The binder covers a patch on a clan AA aspartic protease from an Armatimonadota bacterium, made up of an exposed strand edge, a neighbouring helix and nearby loops. Nonpolar side chains line the middle, with charged ones around the rim.

Target sequence: MEGVVRKLQAVIGIPFSILGRPDIVIEFVVDTGFSGELLLPKEAVEILGLPYQIDVMSTLADGVSRRVALHKATISWNGELLDVGVLATGNRPLLGTALLADHRLEIEFDEDSIVHVY

Starting binder, a 92-residue miniprotein: KKKKTVEVKFRLDAGGMTEEEVEKKAKEAFEEYLKKLEEEEEEEEDEEELERLYEAFIEFALLARRAAKKQGSDGQIEMRLKDNSIYLRFLQ

In silico complex, binder last:
């Protein structure tokens, strides 16, 4: 799948499958320092109506461990529907290494360059 | 093949806009989107699908405003329609 570099950030649009509504695409910043699958601000989790699963302890790029709500989502990832965990924290959508596992991420850090994940 | 990019966007600021203002802007954006579809001579426009897209776009705009207000978010949300898909971008 492909994304784009904007302001030196690799951005990938991920379609969310929402029952009874058209899919909605959320733009995520690739964050190789995030070890989970997806991270969304609480308002985004609410907008999408993602069901709560459990609280987990999460250590983010700042090194601080904190209790964070984990939600469930169904997304389109490389042409397939996938059930993933979403951490409800922070102020921007982040895509983590748990989704990038066994993939190659290629980024040229120039404005509008194509991000490749395969 | 024919290259068509039909896209509109607007930004909402939950702290600076009422629900009525968000709804008005979302409706205006969708009307602009329809004008762009007509100008590009989009054929096979499914009126039922466009109606569902309109309803979803307005609903998500209001949900976005309400959710951002409830969570005390200072950021803006950019809503976009592109090729009959709804995009959300969370700005800082």

The binder's second helix lies across the target's R21, I24, E43, E46 and I47, while its third strand pairs with the target's backbone at V25 and E27. All structures and outcomes here are predicted by a model, and none comes from an experiment. Each step swaps binder residues in the parent, the best design so far, and is compared with that parent.

## Step 1: positions 59 and 63

What consequence does E59→L + L63→V have for binding? Predicted binding becomes much weaker. In the parent, E59 forms a salt bridge with the target's R21, and L63, also on the second helix, only grazes the target's R21 and I47. The variant cannot be placed reliably. Losing the charge pair is a plausible cause, but the two swaps cannot be separated.

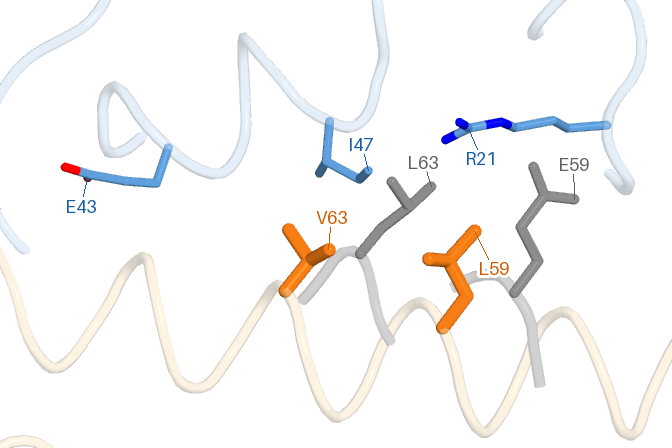
E59→L + L63→V near the target's R21, E43 and I47, with old side chains in gray, new ones in orange and target residues in blue. Throughout, dashed lines are the polar contacts of just the one model drawn; the text goes by what most predictions agree on, which may be fewer bonds.

## Step 2: positions 60 and 67

How does F60→E + A67→V look for binding? Very poor, in the prediction. F60 rests against the target's I18, R21, I24 and I47, and A67 against its E43, E46 and I47. No dependable complex emerges. A charge among nonpolar side chains could be responsible, as could extra bulk at 67.

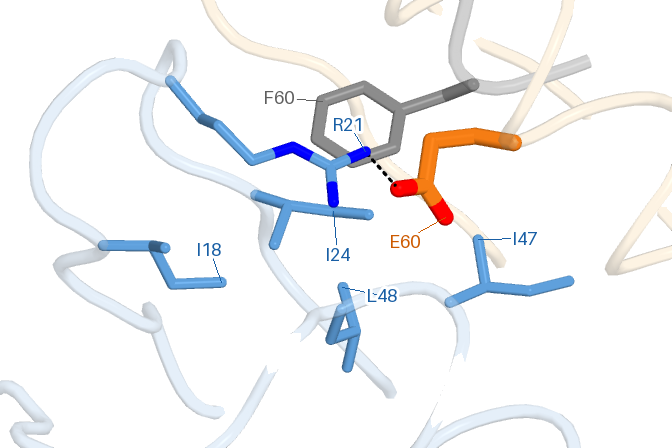
F60→E beside the target's I18, R21, I24 and I47.

## Step 3: position 88

Good or bad for binding: L88→S? Very bad, the model predicts. From the third strand, L88 bonds to the backbone of the target's V25 and E27 and sets its side chain among I24, I26 and I47. With serine, the binder's placement becomes uncertain, probably because a small polar group leaves that greasy hollow unfilled.

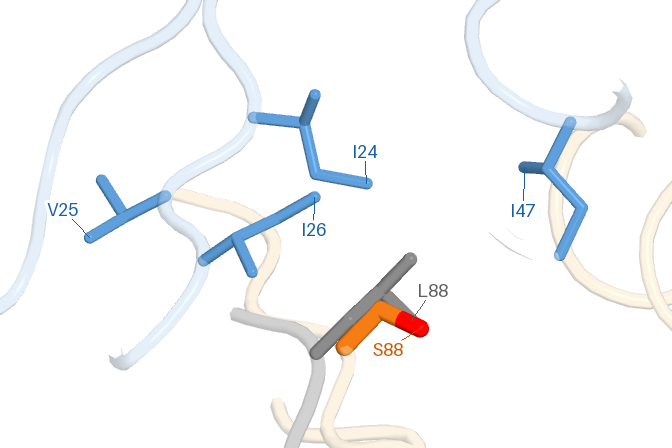
L88→S beside the target's I24, V25, I26 and I47.

## Step 4: position 88

Would L88→M be considered an affinity-maturing change? Yes, predicted affinity rises. Methionine keeps the same backbone bonds and the same three isoleucine neighbours, although the binder's R89 loses its salt bridge to the target's E27. These contacts do not explain the gain; perhaps the flexible chain fits more comfortably. M88 is carried forward.

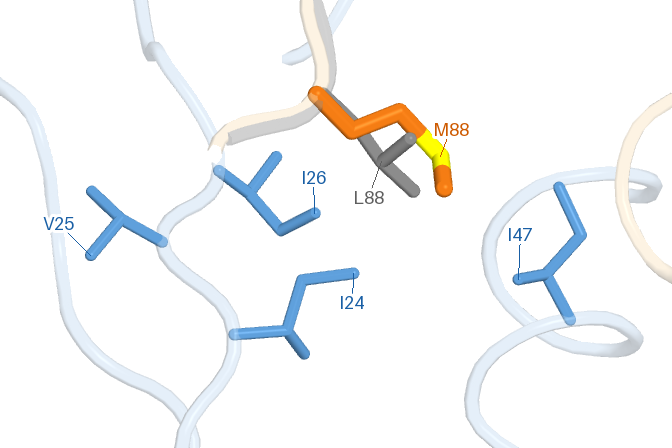
L88→M beside the target's I24, V25, I26 and I47.

## Step 5: positions 64 and 70

What does A64→E + K70→R do to binding? Modelled binding becomes far weaker. In the parent, A64 touches the target's I47, and K70 pairs with its E46. The variant has no trustworthy docked position. Arginine preserves the positive charge, so a glutamate pressed against isoleucine is the likelier culprit, though neither swap is tested alone.

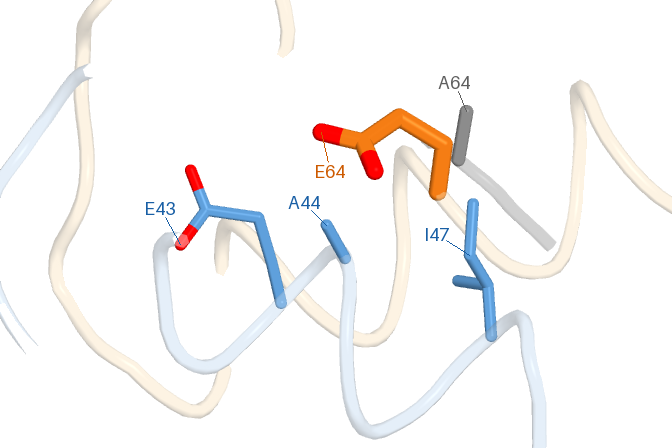
A64→E near the target's E43, A44 and I47.

## Step 6: position 88

How does M88→A look? Very poor; predicted binding deteriorates sharply. The model can no longer settle on a complex. Alanine is nonpolar but too short to reach the target's I24, I26 and I47 as methionine does. Together with the serine result, this suggests that the site needs hydrophobic volume.

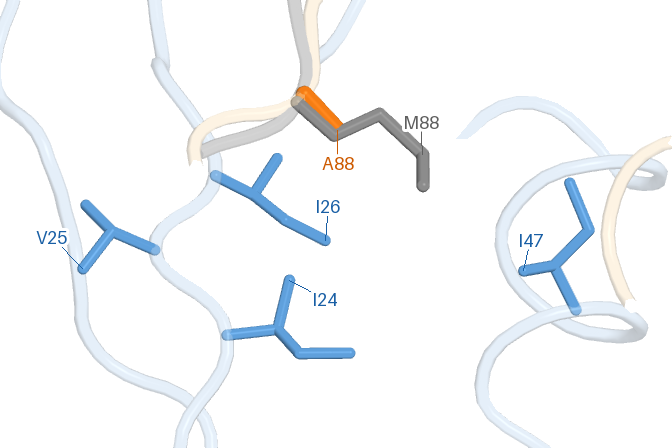
M88→A beside the target's I24, V25, I26 and I47.

## Step 7: position 67

Good or bad for binding: A67→F? Very bad, by the prediction. A67 sits close against E43, E46 and I47 on the target's helix, and the phenylalanine variant yields no reliable arrangement. A ring probably cannot fit where the two helices approach so closely.

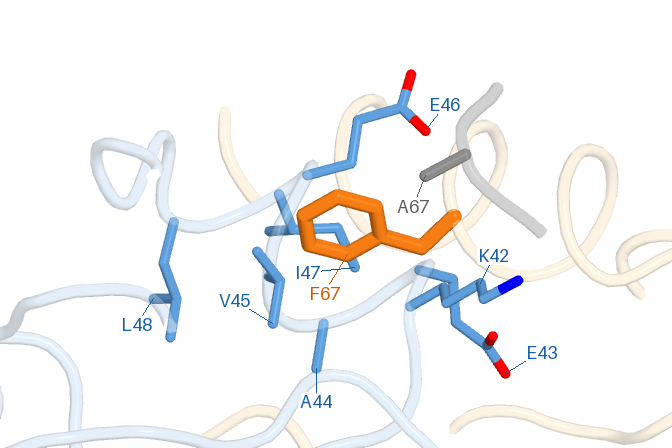
A67→F laid onto the parent's pose, beside the target's E43, E46 and I47.

## Step 8: position 56

Does A56→K mature affinity? No, it erodes predicted affinity. On the second helix, alanine leans against the target's P22. Lysine gives up that contact and brings a positive charge near the target's R21, so repulsion is a likely contributor.

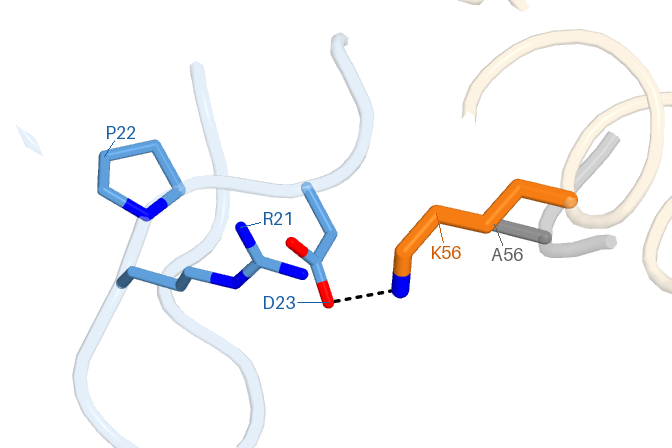
A56→K near the target's R21, P22 and D23.

## Step 9: position 89

What consequence does R89→E have? Computed binding becomes weaker. On the third strand, R89 lies against the target's E27 but near its like-charged R6. Glutamate reverses this, forming a salt bridge with R6 while facing the negative E27. The binder's M88 and F90 also lose touch with the target's I26, suggesting that the new pair comes at the cost of a looser strand.

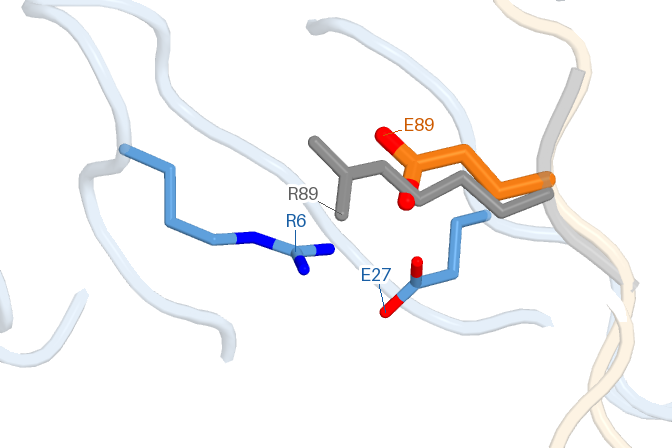
R89→E near the target's R6 and E27.

## Step 10: position 90

How does F90→Y look for binding? Very poor in the model. F90 nestles among the target's I26, E43, A44, I47 and P93. Tyrosine keeps A44 and P93 and reaches P41, but loses the rest. The binder's L63 gains contact with the target's I47, while A67 loses it, and M88 loses both the target's I24 and its backbone bond to E27. The added hydroxyl seems to displace the ring and unsettle its neighbours.

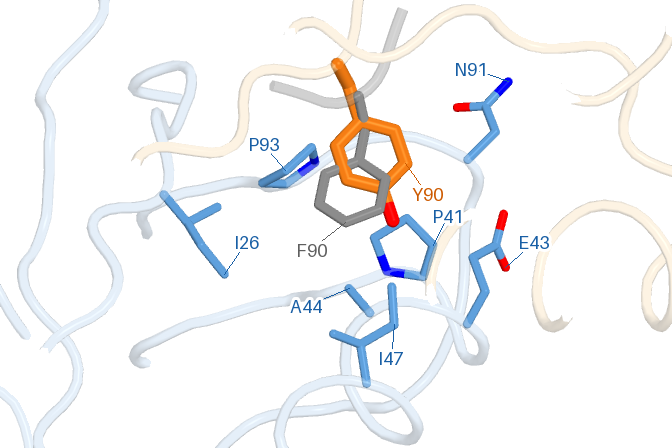
F90→Y among the target's I26, P41, A44, I47 and P93.

## Step 11: position 60

Good or bad: F60→M? Very bad for predicted binding. Methionine still meets the target's R21, I24 and I47 and loses only I18. That small difference hardly explains so large a drop; the shape or flexibility of the side chain may matter.

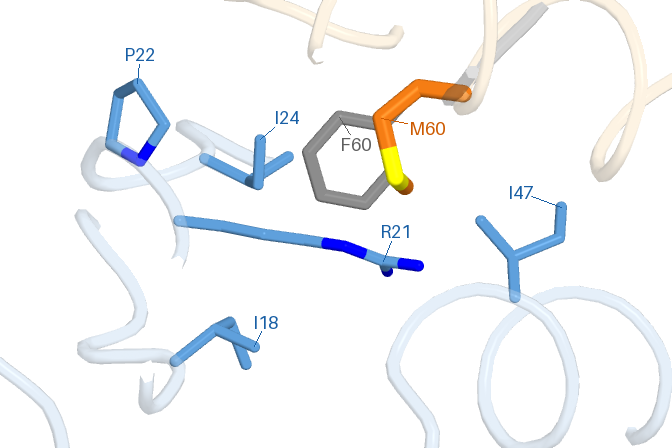
F60→M beside the target's I18, R21, I24 and I47.

## Step 12: positions 65 and 73

Would R65→L + S73→V count as affinity-maturing? Yes, modelled affinity improves. Position 65, on the second helix, makes no lasting target contact with either residue. In the following loop, S73 hydrogen-bonds to the target's E43, whereas valine lies against that residue. The gain could come from this packing or from an effect of L65 on the binder's own fold. Both swaps join the parent.

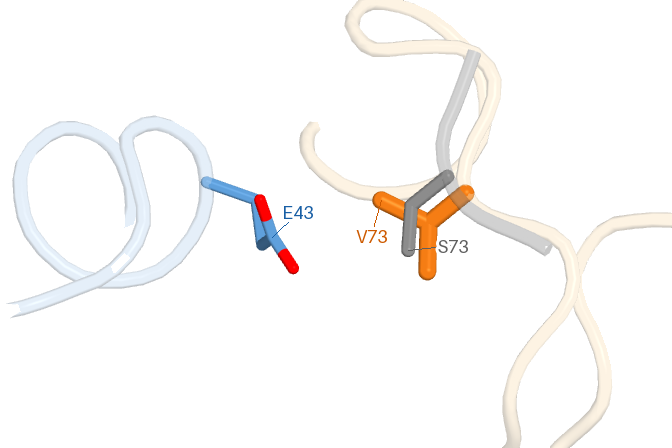
S73→V beside the target's E43.

## Step 13: positions 59 and 60

What does E59→K + F60→H do to binding? It becomes much weaker in the prediction. Lysine turns the salt bridge with the target's R21 into a meeting of like charges. Histidine hydrogen-bonds to R21 and still touches I24, but lets go of I18 and I47. Farther along, the binder's K70 and Q71 lose packing and a hydrogen bond, respectively, with the target's E46. Repulsion and reduced nonpolar cover may both contribute.

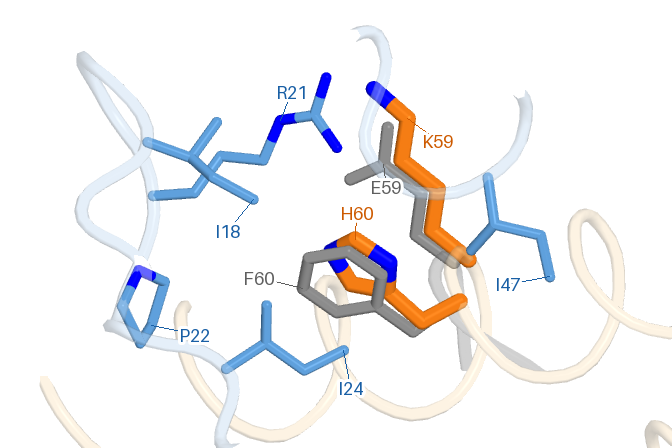
E59→K + F60→H near the target's I18, R21, I24 and I47.

## Step 14: position 73

How does V73→I look? Very poor, with a steep fall in predicted binding. Both residues touch the target's E43, so the contacts offer no explanation. The loop may have little room for an extra carbon.

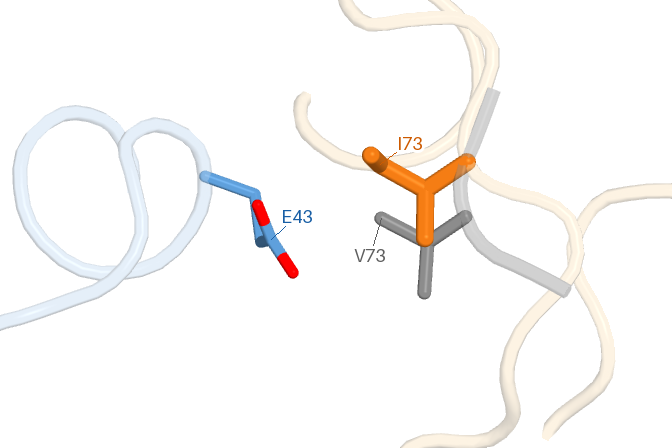
V73→I beside the target's E43.

## Step 15: position 71

Good or bad for binding: Q71→F? Good, the model predicts. Late in the second helix, Q71 touches the target's K42 and E43 and hydrogen-bonds to E46. Phenylalanine gives up that bond and spreads across all three. Their charged tips sit on hydrocarbon stems, which the ring probably covers well. F71 is carried forward.

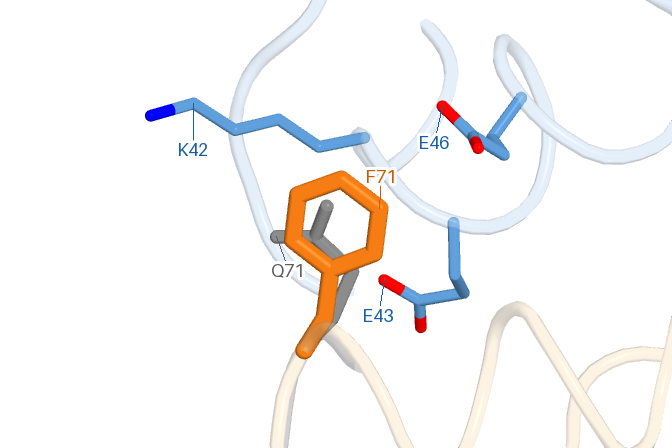
Q71→F beside the target's K42, E43 and E46.

## Step 16: positions 60 and 64

Is F60→I + A64→S affinity-maturing? No, predicted affinity stays about flat. In this parent, F60 touches the target's R21, I24 and I47, and isoleucine retains only I24. Serine at 64 keeps alanine's contact with I47. The binder's I86 loses the target's I24, while its R80 is no longer near the like-charged R6. The contacts do not show why this pair is tolerated when methionine at 60, in an earlier parent, is not. The parent stays.

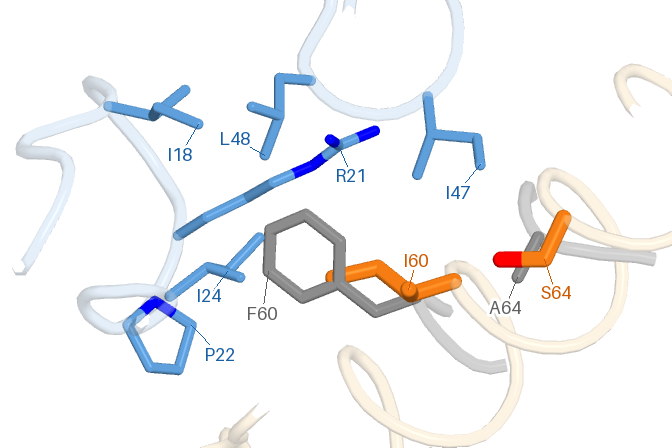
F60→I + A64→S near the target's R21, I24 and I47.

## What this target wants

The best design comes from step 15 and carries R65→L + Q71→F + S73→V + L88→M. Its predicted binding is far better than that of the start, and its interface is modelled with confidence.

Final binder: KKKKTVEVKFRLDAGGMTEEEVEKKAKEAFEEYLKKLEEEEEEEEDEEELERLYEAFIEFALLALRAAKKFGVDGQIEMRLKDNSIYMRFLQ

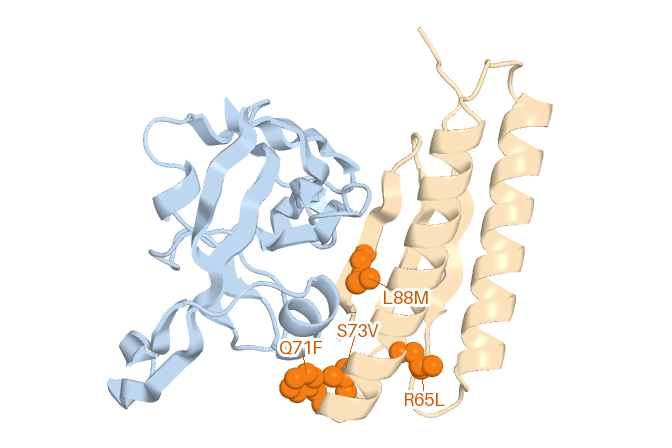
The final complex, with the target in pale blue, the binder in pale orange and the side chains that differ from the start as orange spheres.

The predictions favor a binder strand paired with the target's V25 and E27, with sizeable nonpolar side chains covering I24, I26 and I47. That means methionine at binder position 88, with leucine next best, and phenylalanine at 90. Phenylalanine is also the safest choice at 60, although isoleucine is tolerated alongside S64.

Along the target's helix, they favor small residues at binder positions 64 and 67, phenylalanine at 71, and valine at 73, whose benefit is seen only together with L65. At the rim, the favored design retains alanine at 56 and pairs E59 with the target's R21, K70 with its E46, and R80 and R89 with its E27.

The predictions argue against small residues at 88, tyrosine at 90, methionine at 60, a ring at 67, isoleucine at 73 and glutamate at 89. Positive charge near the target's R21 is also disfavored, as, less certainly, is negative charge against its isoleucines.